Designing a minibinder against a Marseilla massiliensis pyrophosphokinase

The target is 2-amino-4-hydroxy-6-hydroxymethyldihydropteridine pyrophosphokinase, an enzyme of folate synthesis, from Marseilla massiliensis.

Target sequence: MNSLTDSSRKSSSSNPLTHRVIIALGSNADHEANLNRALTLIGGVVDISRQTPAMWTEPVGKAAGMFLNSMVAGQTSLTLDELTEATKLMEAQCGRSAQGTAAGRIDIDIDILDYDGLRLHPDDWNRSYIKQLMKHI

The site is mostly helical, taking in target residues between Thr40 and Val45 and between Asp81 and Gln93, plus Leu78 in a loop. All structures and outcomes here are computed predictions, not assay results.

The starting binder has 87 residues: MLSREDLFRENRDILAELLEEAKRDKSGRPIITEHRVRLSAPDGKEYDVDVRIRRNRRSNRLIMMVTFKNPPPGAPAVYVYSERLPR

A model of the two together, with the target as the first chain:
């Protein structure tokens, strides 16, 4: 049964050992605490090489308050699917729930923006604060 | 430093039980299970951890995230294991 590590192992001679990633974080509740907790969780799966200063933005849509945003760049050995599923676990661990979201509370959003040069969330790349944070990456 | 391989080897039976529990749920939507358990490290010490498992049949993926309340010195606070679900 101790094959838990074997399913993620890759031959180093034929595949990249790590993947370059850019991840955006945002919180509108317990801002600094939730950003710091999310960064700790992300650091368990991403070797973070760059982190932006935090930046405040106004809420949009149903969100109840100002957002505090940051961005990190680094490398991960996880596939995109694995990292995507891991971010959902991290959001839940920071308190993200359907009830909170319905009330406009976003404890944390963790969005993979770039994975090995593949741009994700294309609408977000046009937002002013994303462009501003990218200047620090 | 506590490696993922050593941690999972030391705690194989309990972690496998939690993984199998997550696999038994037959819902079509992603689920997250959570457990608070004590795990053993090779240094003989025990640690309180949160184990969260996300099972997603649409992506055929199971992710287990082990988060230490107070990690061993020099160790990361978070360990991740992934496996592909059968089709």

Each candidate changes the reference, the best binder so far, and is compared with it. The starting binder is the first reference.

1. Q: Binder Ile32 rests on target Leu89, while binder Tyr81 has no steady contact. How does Ile32Tyr/Tyr81Asp change binding?

A: It sharply erodes predicted binding, and no reliable pose emerges. Tyrosine may be too bulky beside target Leu89, or aspartate may unsettle the binder's fourth strand.

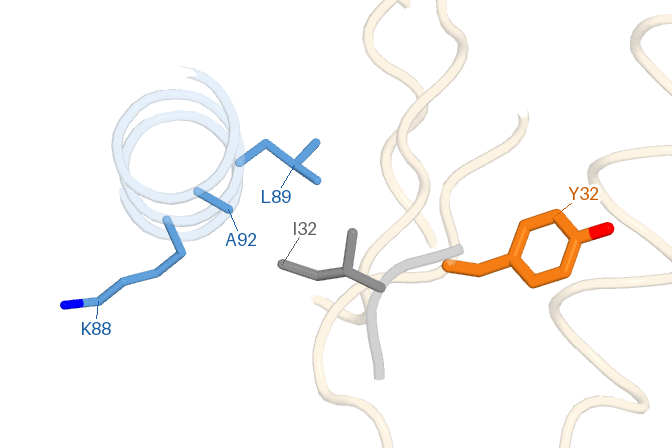
Ile32Tyr overlaid on the reference pose near target Lys88, Leu89 and Ala92, with the old side chain gray, the new one orange and target residues blue. Each close-up shows one of several predicted models, with close polar atoms joined by dashes; the description keeps to bonds found in a majority of the models.

2. Q: Neither binder Leu15 nor Tyr81 steadily touches the target. Does Leu15Asp/Tyr81Val leave binding unchanged?

A: No, predicted binding drops steeply. Neither new residue makes steady contact, but the binder shifts, its Pro30 replacing Ile32 on target Leu89 and its Val78 leaving target Gly44. The old residues may support the fold.

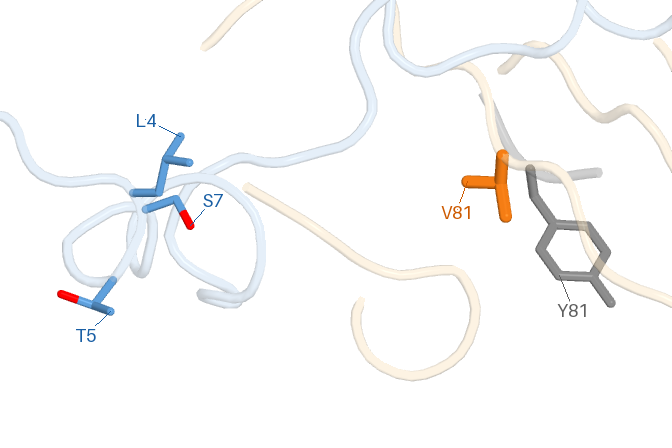
Tyr81Val with target Leu4, Thr5 and Ser7.

3. Q: Binder Arg54 lies against target Glu85, Lys88 and Leu89, forming a salt bridge with Glu85; binder Arg9 has no steady contact. Is Arg9Glu/Arg54Tyr good or bad for binding?

A: Very bad, by prediction, with no dependable pose. Tyrosine cannot form that salt bridge, though the charge reversal at position 9 could also matter.

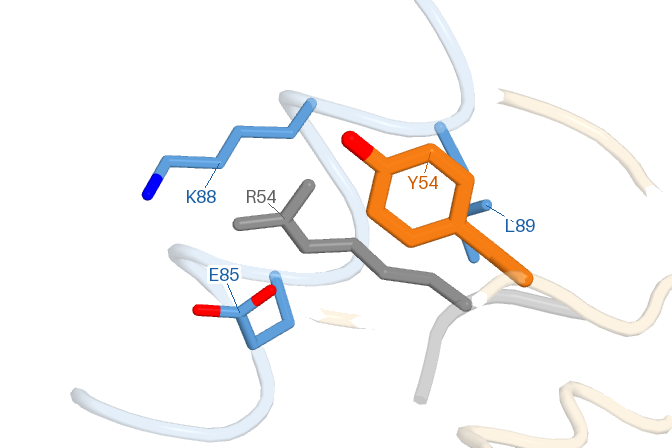
Arg54Tyr with target Glu85, Lys88 and Leu89.

4. Q: Binder Glu20, like Arg9, lacks steady contact, while Arg54 pairs with target Glu85. Does Arg9Gly/Glu20Phe/Arg54Tyr enhance binding?

A: No, it greatly reduces predicted binding and leaves the pose uncertain. Tyr54 is again a suspect, but glycine could also weaken the binder's helix.

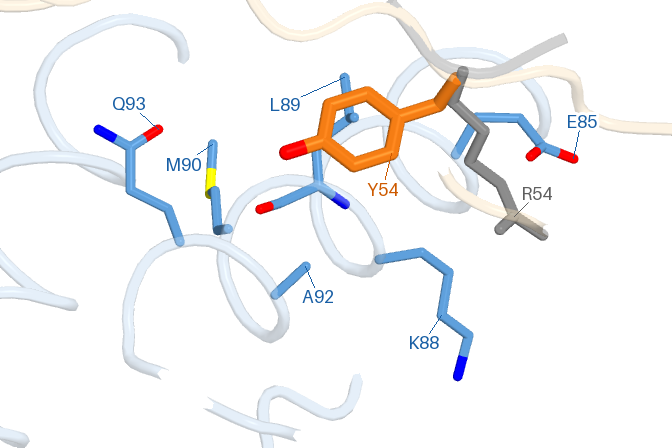
Arg54Tyr overlaid on the reference pose near target Glu85, Lys88 and Leu89.

5. Q: Binder Asn56 hydrogen-bonds to target Glu85, and binder Arg4 has no steady partner. Before I order Arg4Tyr/Asn56Lys, does it hurt binding?

A: Yes, predicted binding suffers badly, and no clear pose forms. Lysine complements glutamate in charge but may be too long to replace asparagine's close hydrogen bond.

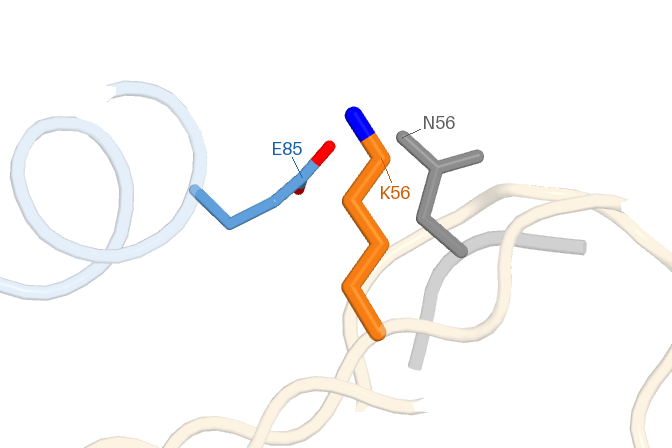
Asn56Lys overlaid on the reference pose near target Glu85.

6. Q: Binder Arg4 and Arg12 make no steady contact, whereas Arg54 bridges to target Glu85. What does Arg4Ser/Arg12Glu/Arg54Tyr do to binding?

A: It severely erodes predicted binding, again without a reliable pose. Tyr54 has now fared poorly with different companions, suggesting that a ring fits badly here, although it is never tested alone.

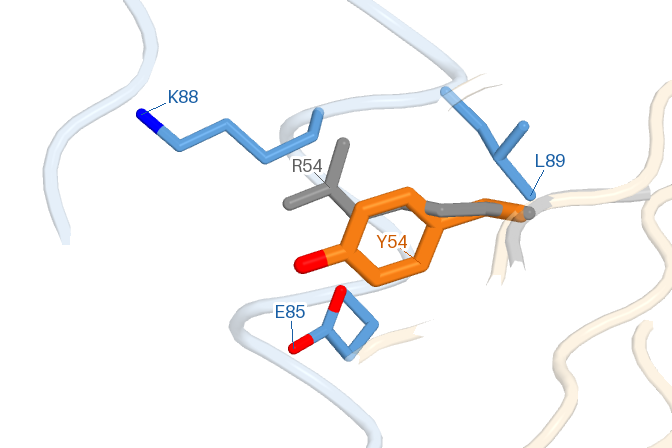
Arg54Tyr overlaid on the reference pose beside target Glu85, Lys88 and Leu89.

7. Q: Binder Arg12 and Pro76 both lack steady target contacts. Does Arg12Lys/Pro76Asn leave binding as it is?

A: No, predicted binding goes up, and this becomes the reference. The pose shifts, yet neither new residue steadily touches the target, so contacts do not explain the gain.

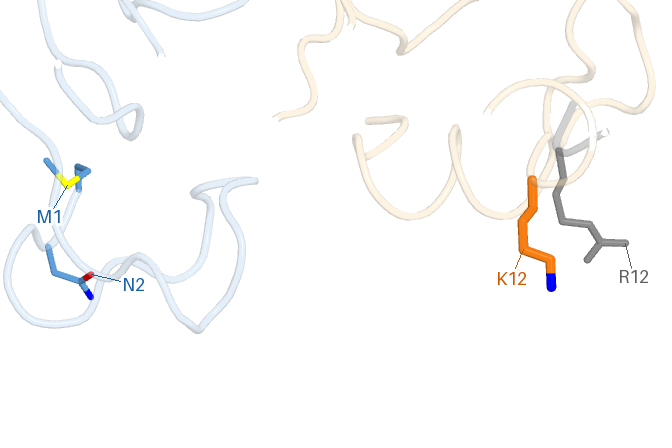
Arg12Lys with target Met1 and Asn2.

8. Q: Binder Ile63 now contacts target Glu82, Glu85, Ala86 and Leu89, and binder Val78 meets target Leu41 and Gly44. Is Ile63Val/Val78Ala good or bad?

A: Good for predicted binding, and both changes carry forward. Val63 keeps target Glu85 and Leu89, while Ala78 only grazes its partners. The binder resettles: its Asp50 hydrogen-bonds to target Gln93, its Thr67 leans on that glutamine, and its Asn76 reaches target Gly44. Smaller side chains may let the strands sit closer.

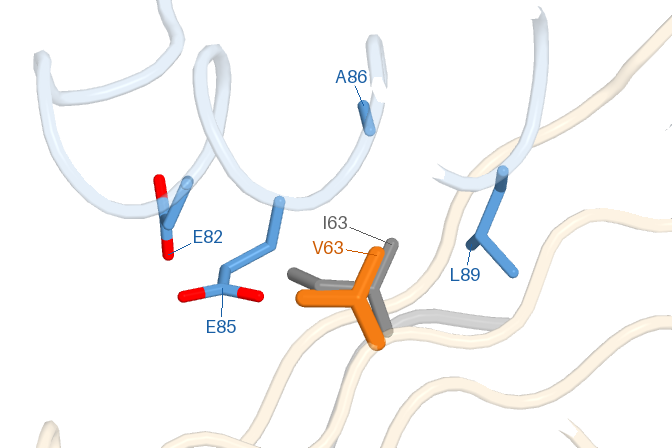
Ile63Val with target Glu82, Glu85, Ala86 and Leu89.

9. Q: Binder Arg52 touches target Ala92 and hydrogen-bonds to Gln93, while binder Arg54 bridges to target Glu85. Does Arg52His/Arg54Ser enhance binding?

A: No, predicted binding falls heavily. His52 still bonds to target Gln93 but trades Ala92 for Leu89, and Ser54 offers target Glu85 only a hydrogen bond. Binder Ser59 and Met65 lose target Glu85 and Gln93, respectively. Shortening both arginines together may sacrifice too much reach.

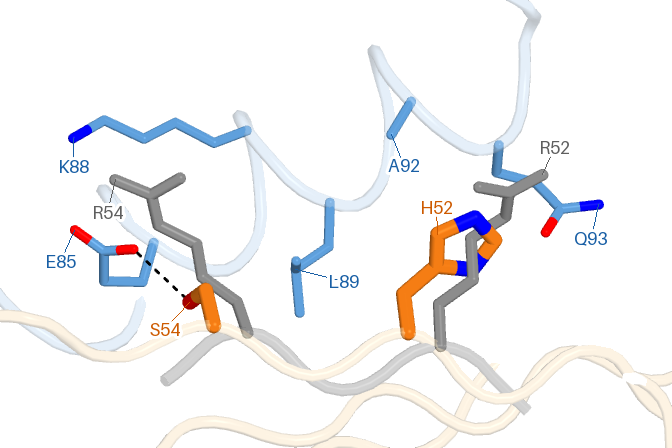
Arg52His/Arg54Ser with target Glu85, Lys88, Leu89, Ala92 and Gln93.

10. Q: Binder Ile32 meets target Leu89, binder Thr67 meets target Gln93, and binder Ala78 brushes target Leu41 and Gly44. Would Ile32Trp/Thr67Ser/Ala78Tyr hurt binding?

A: Yes, greatly in the prediction, which finds no convincing pose. The large rings may hold the strands off the target's helices.

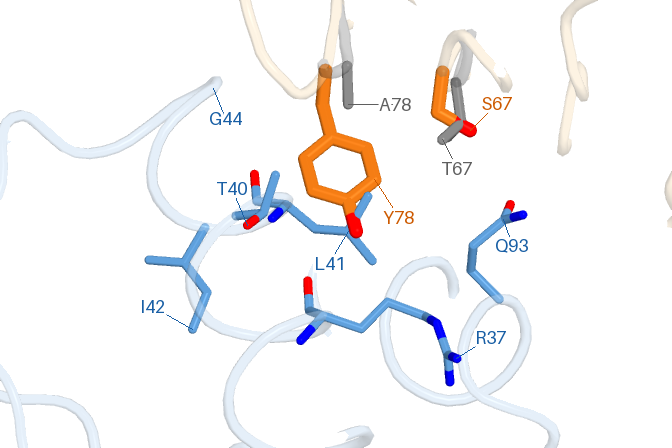
Ala78Tyr/Thr67Ser overlaid on the reference pose near target Thr40, Leu41, Gly44 and Gln93.

11. Q: Binder Arg52 contacts target Ala92 and Gln93, and binder Ser59 hydrogen-bonds to target Glu85. How does Arg52His/Ser59Lys affect binding?

A: It strongly erodes predicted binding. His52 touches target Gln93 without a hydrogen bond, Lys59 scarcely reaches target Glu85, and binder Asp50 and Met65 lose their hold on Gln93. Histidine again looks a poor substitute for the long arginine.

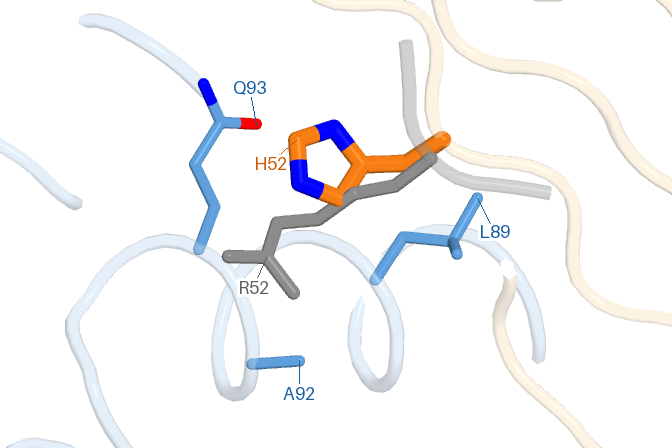
Arg52His with target Leu89, Ala92 and Gln93.

12. Q: Binder Asp50 hydrogen-bonds to target Gln93, and binder Ala77 skims target Thr40. Does Asp50Val/Ala77Gln leave binding unchanged?

A: No, predicted binding goes far down. Gln77 settles against target Thr40, but Val50 has no steady contact, and binder Ser59 and Met65 lose target Glu85 and Gln93, respectively. The new packing probably cannot repay the lost hydrogen bonds.

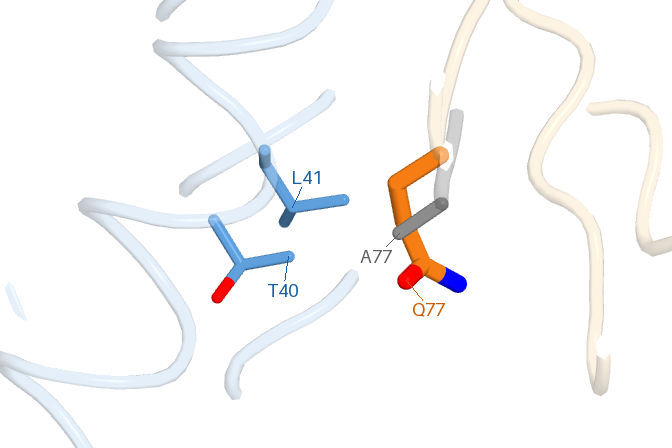
Ala77Gln with target Thr40 and Leu41.

13. Q: Binder Arg54 bridges to target Glu85, binder Met65 covers target Leu89, Met90 and Gln93, and binder Lys69 has no steady contact. Is Arg54Ser/Met65Leu/Lys69Leu good or bad?

A: Good, by prediction, and it becomes the reference. Ser54 hydrogen-bonds to target Glu85 and touches Leu89, Leu65 keeps target Leu89 and Met90, and Leu69 makes no steady contact. As the pose shifts, binder Ile31 replaces Ile32 on target Leu89, binder Thr67 reaches target Leu41, and binder Asn76 bonds to target Gly44's backbone, though binder Ser59 loses target Glu85. No single change can be credited, but the salt bridge at position 54 appears dispensable here, with Arg52 retained.

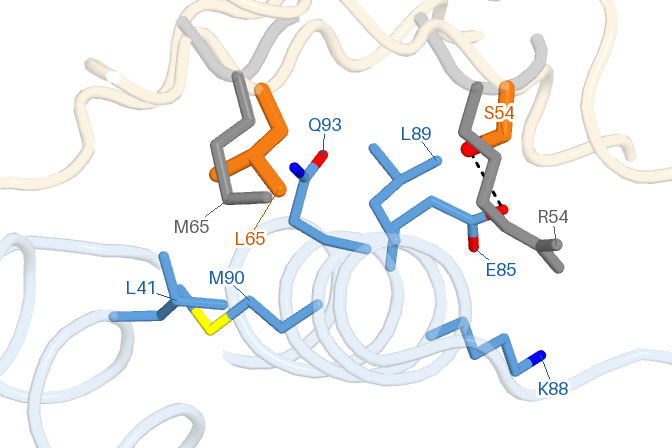
Met65Leu/Arg54Ser with target Glu85, Leu89, Met90 and Gln93.

14. Q: Binder Asp50 touches and hydrogen-bonds to target Gln93, and binder Val63 rests on target Glu85. Does Asp50Asn/Val63Ala enhance binding?

A: No, it greatly reduces predicted binding. Ala63 keeps its contact, but Asn50 hardly meets target Gln93. Binder Ser82 loses its bond to target Glu82, although binder Arg84 gains a salt bridge with target Asp81. Aspartate may be the better hydrogen-bond acceptor, or alanine too small.

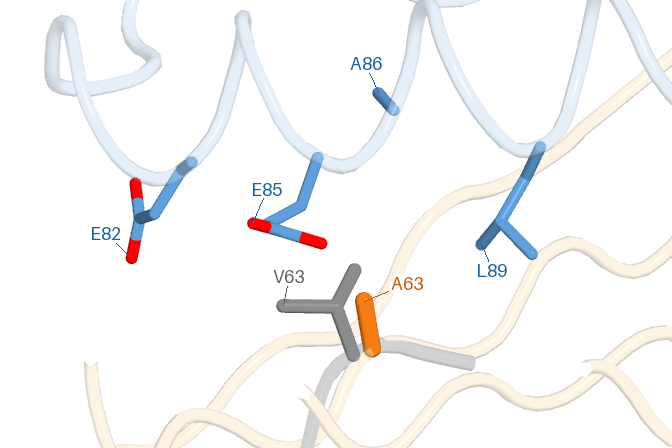
Val63Ala with target Glu82, Glu85, Ala86 and Leu89.

15. Q: Binder Asn56 bonds to target Glu85, binder Leu65 covers target Leu89 and Met90, and binder Val80 meets target Val45, Leu78 and Ala86. If I order Asn56Tyr/Leu65Ile/Val80Leu, will binding suffer?

A: Yes, severely in the prediction, with no trustworthy pose. Tyrosine may disrupt the bond to target Glu85, and the reshaped hydrophobic side chains may clash.

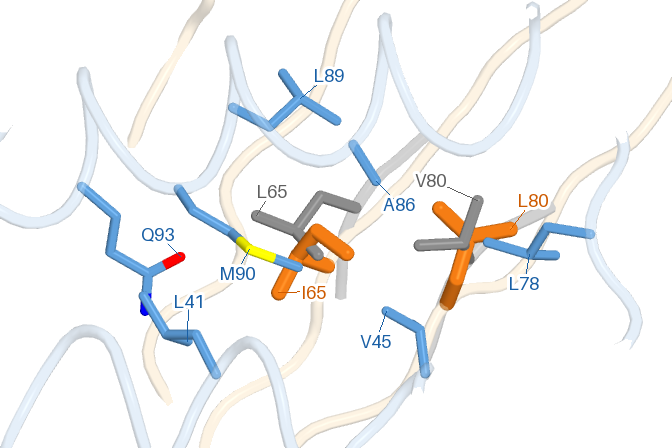
Val80Leu/Leu65Ile with target Val45, Leu78, Ala86, Leu89 and Met90.

16. Q: Binder Arg52 bonds to target Gln93, binder Asn76 bonds to target Gly44's backbone, and binder Ala78 now rests on target Leu41. How does Arg52Met/Asn76Ser/Ala78Asn change binding?

A: It sharply erodes predicted binding. Ser76 keeps the backbone bond, and Asn78 adds one to target Leu41's backbone. Met52 lies along target Leu89, Ala92 and Gln93 but cannot supply arginine's hydrogen bond. Binder Thr67 bonds to Gln93 instead and leaves target Leu41, apparently a poor exchange.

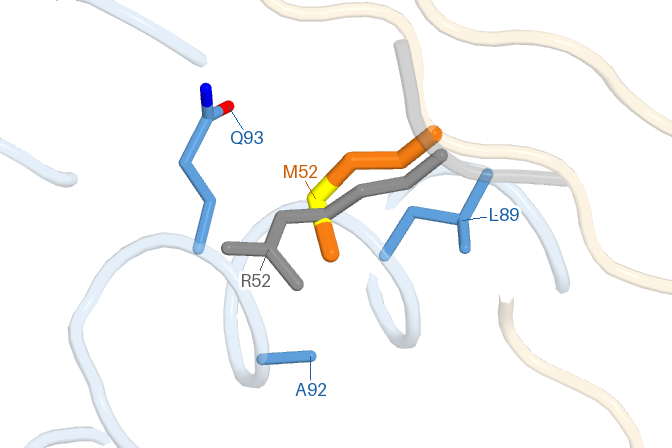
Arg52Met with target Leu89, Ala92 and Gln93.

17. Q: Binder Asp50 bonds to target Gln93, binder Met64 grazes target Leu89, and binder Ala78 touches target Leu41. Does Asp50Glu/Met64Ile/Ala78Gly leave binding unchanged?

A: No, predicted binding plunges, and the pose is unresolved. Glutamate may overreach target Gln93, while glycine removes the methyl group facing target Leu41.

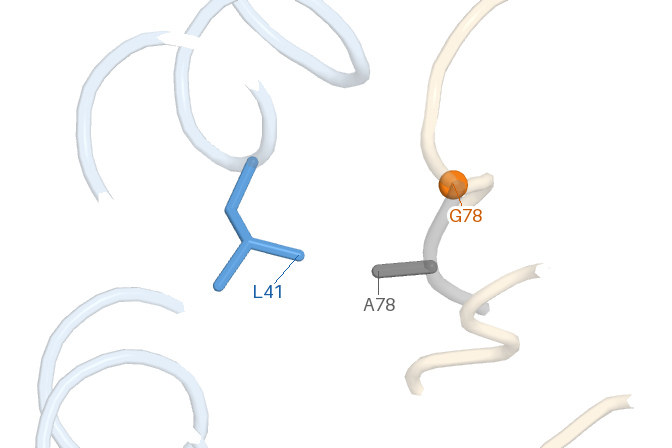
Ala78Gly with target Leu41.

18. Q: Binder Arg52 holds target Ala92 and Gln93, and binder Ala78 sits against target Leu41. Is Arg52Ala/Ala78Lys good or bad?

A: Very bad for predicted binding, with no reliable pose. Alanine cannot reproduce arginine's hydrogen bond, and lysine probably crowds a hydrophobic spot.

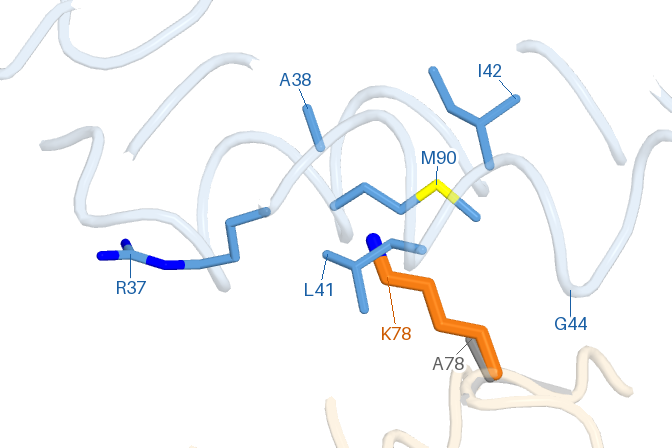
Ala78Lys overlaid on the reference pose near target Arg37, Leu41, Gly44 and Met90.

The overall best is candidate 13, which accumulates Arg12Lys/Arg54Ser/Ile63Val/Met65Leu/Lys69Leu/Pro76Asn/Val78Ala. It is predicted to bind far better than the starting binder, with a confidently modelled interface.

Final sequence: MLSREDLFRENKDILAELLEEAKRDKSGRPIITEHRVRLSAPDGKEYDVDVRISRNRRSNRLVMLVTFLNPPPGANAAYVYSERLPR

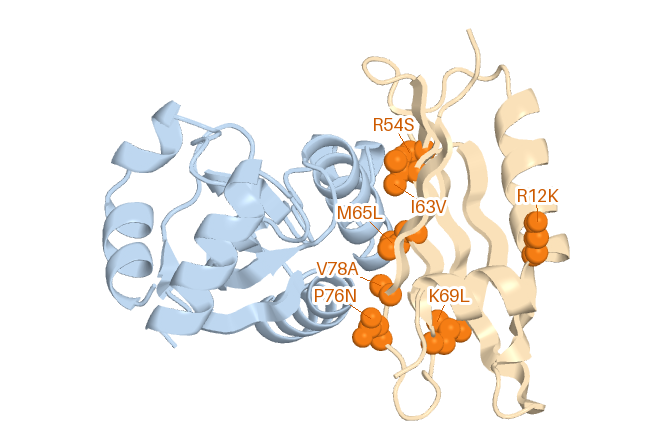
The final complex, with the target pale blue, the binder pale orange and side chains that differ from the start as orange spheres.

For this target, the predictions favor compact hydrophobic side chains: binder Ile31 and Leu65 on target Leu89, with Leu65 also covering Met90; binder Val63 against target Glu85; binder Ala78 on target Leu41; and binder Val80 on target Val45, Leu78 and Ala86.

Around these, they favor polar partners of the right length. Binder Asp50 and Arg52 hydrogen-bond to target Gln93, with binder Thr67 alongside. Binder Ser54 and Asn56 bond to target Glu85, binder Arg61 and Ser82 engage target Glu82, and binder Asn76 bonds to target Gly44's backbone.

They disfavor replacing binder Asp50 or Arg52, aromatic rings at binder positions 32, 54 and 56, and bulky, polar or glycine residues at binder position 78. Because every candidate combines changes, these preferences remain inferences.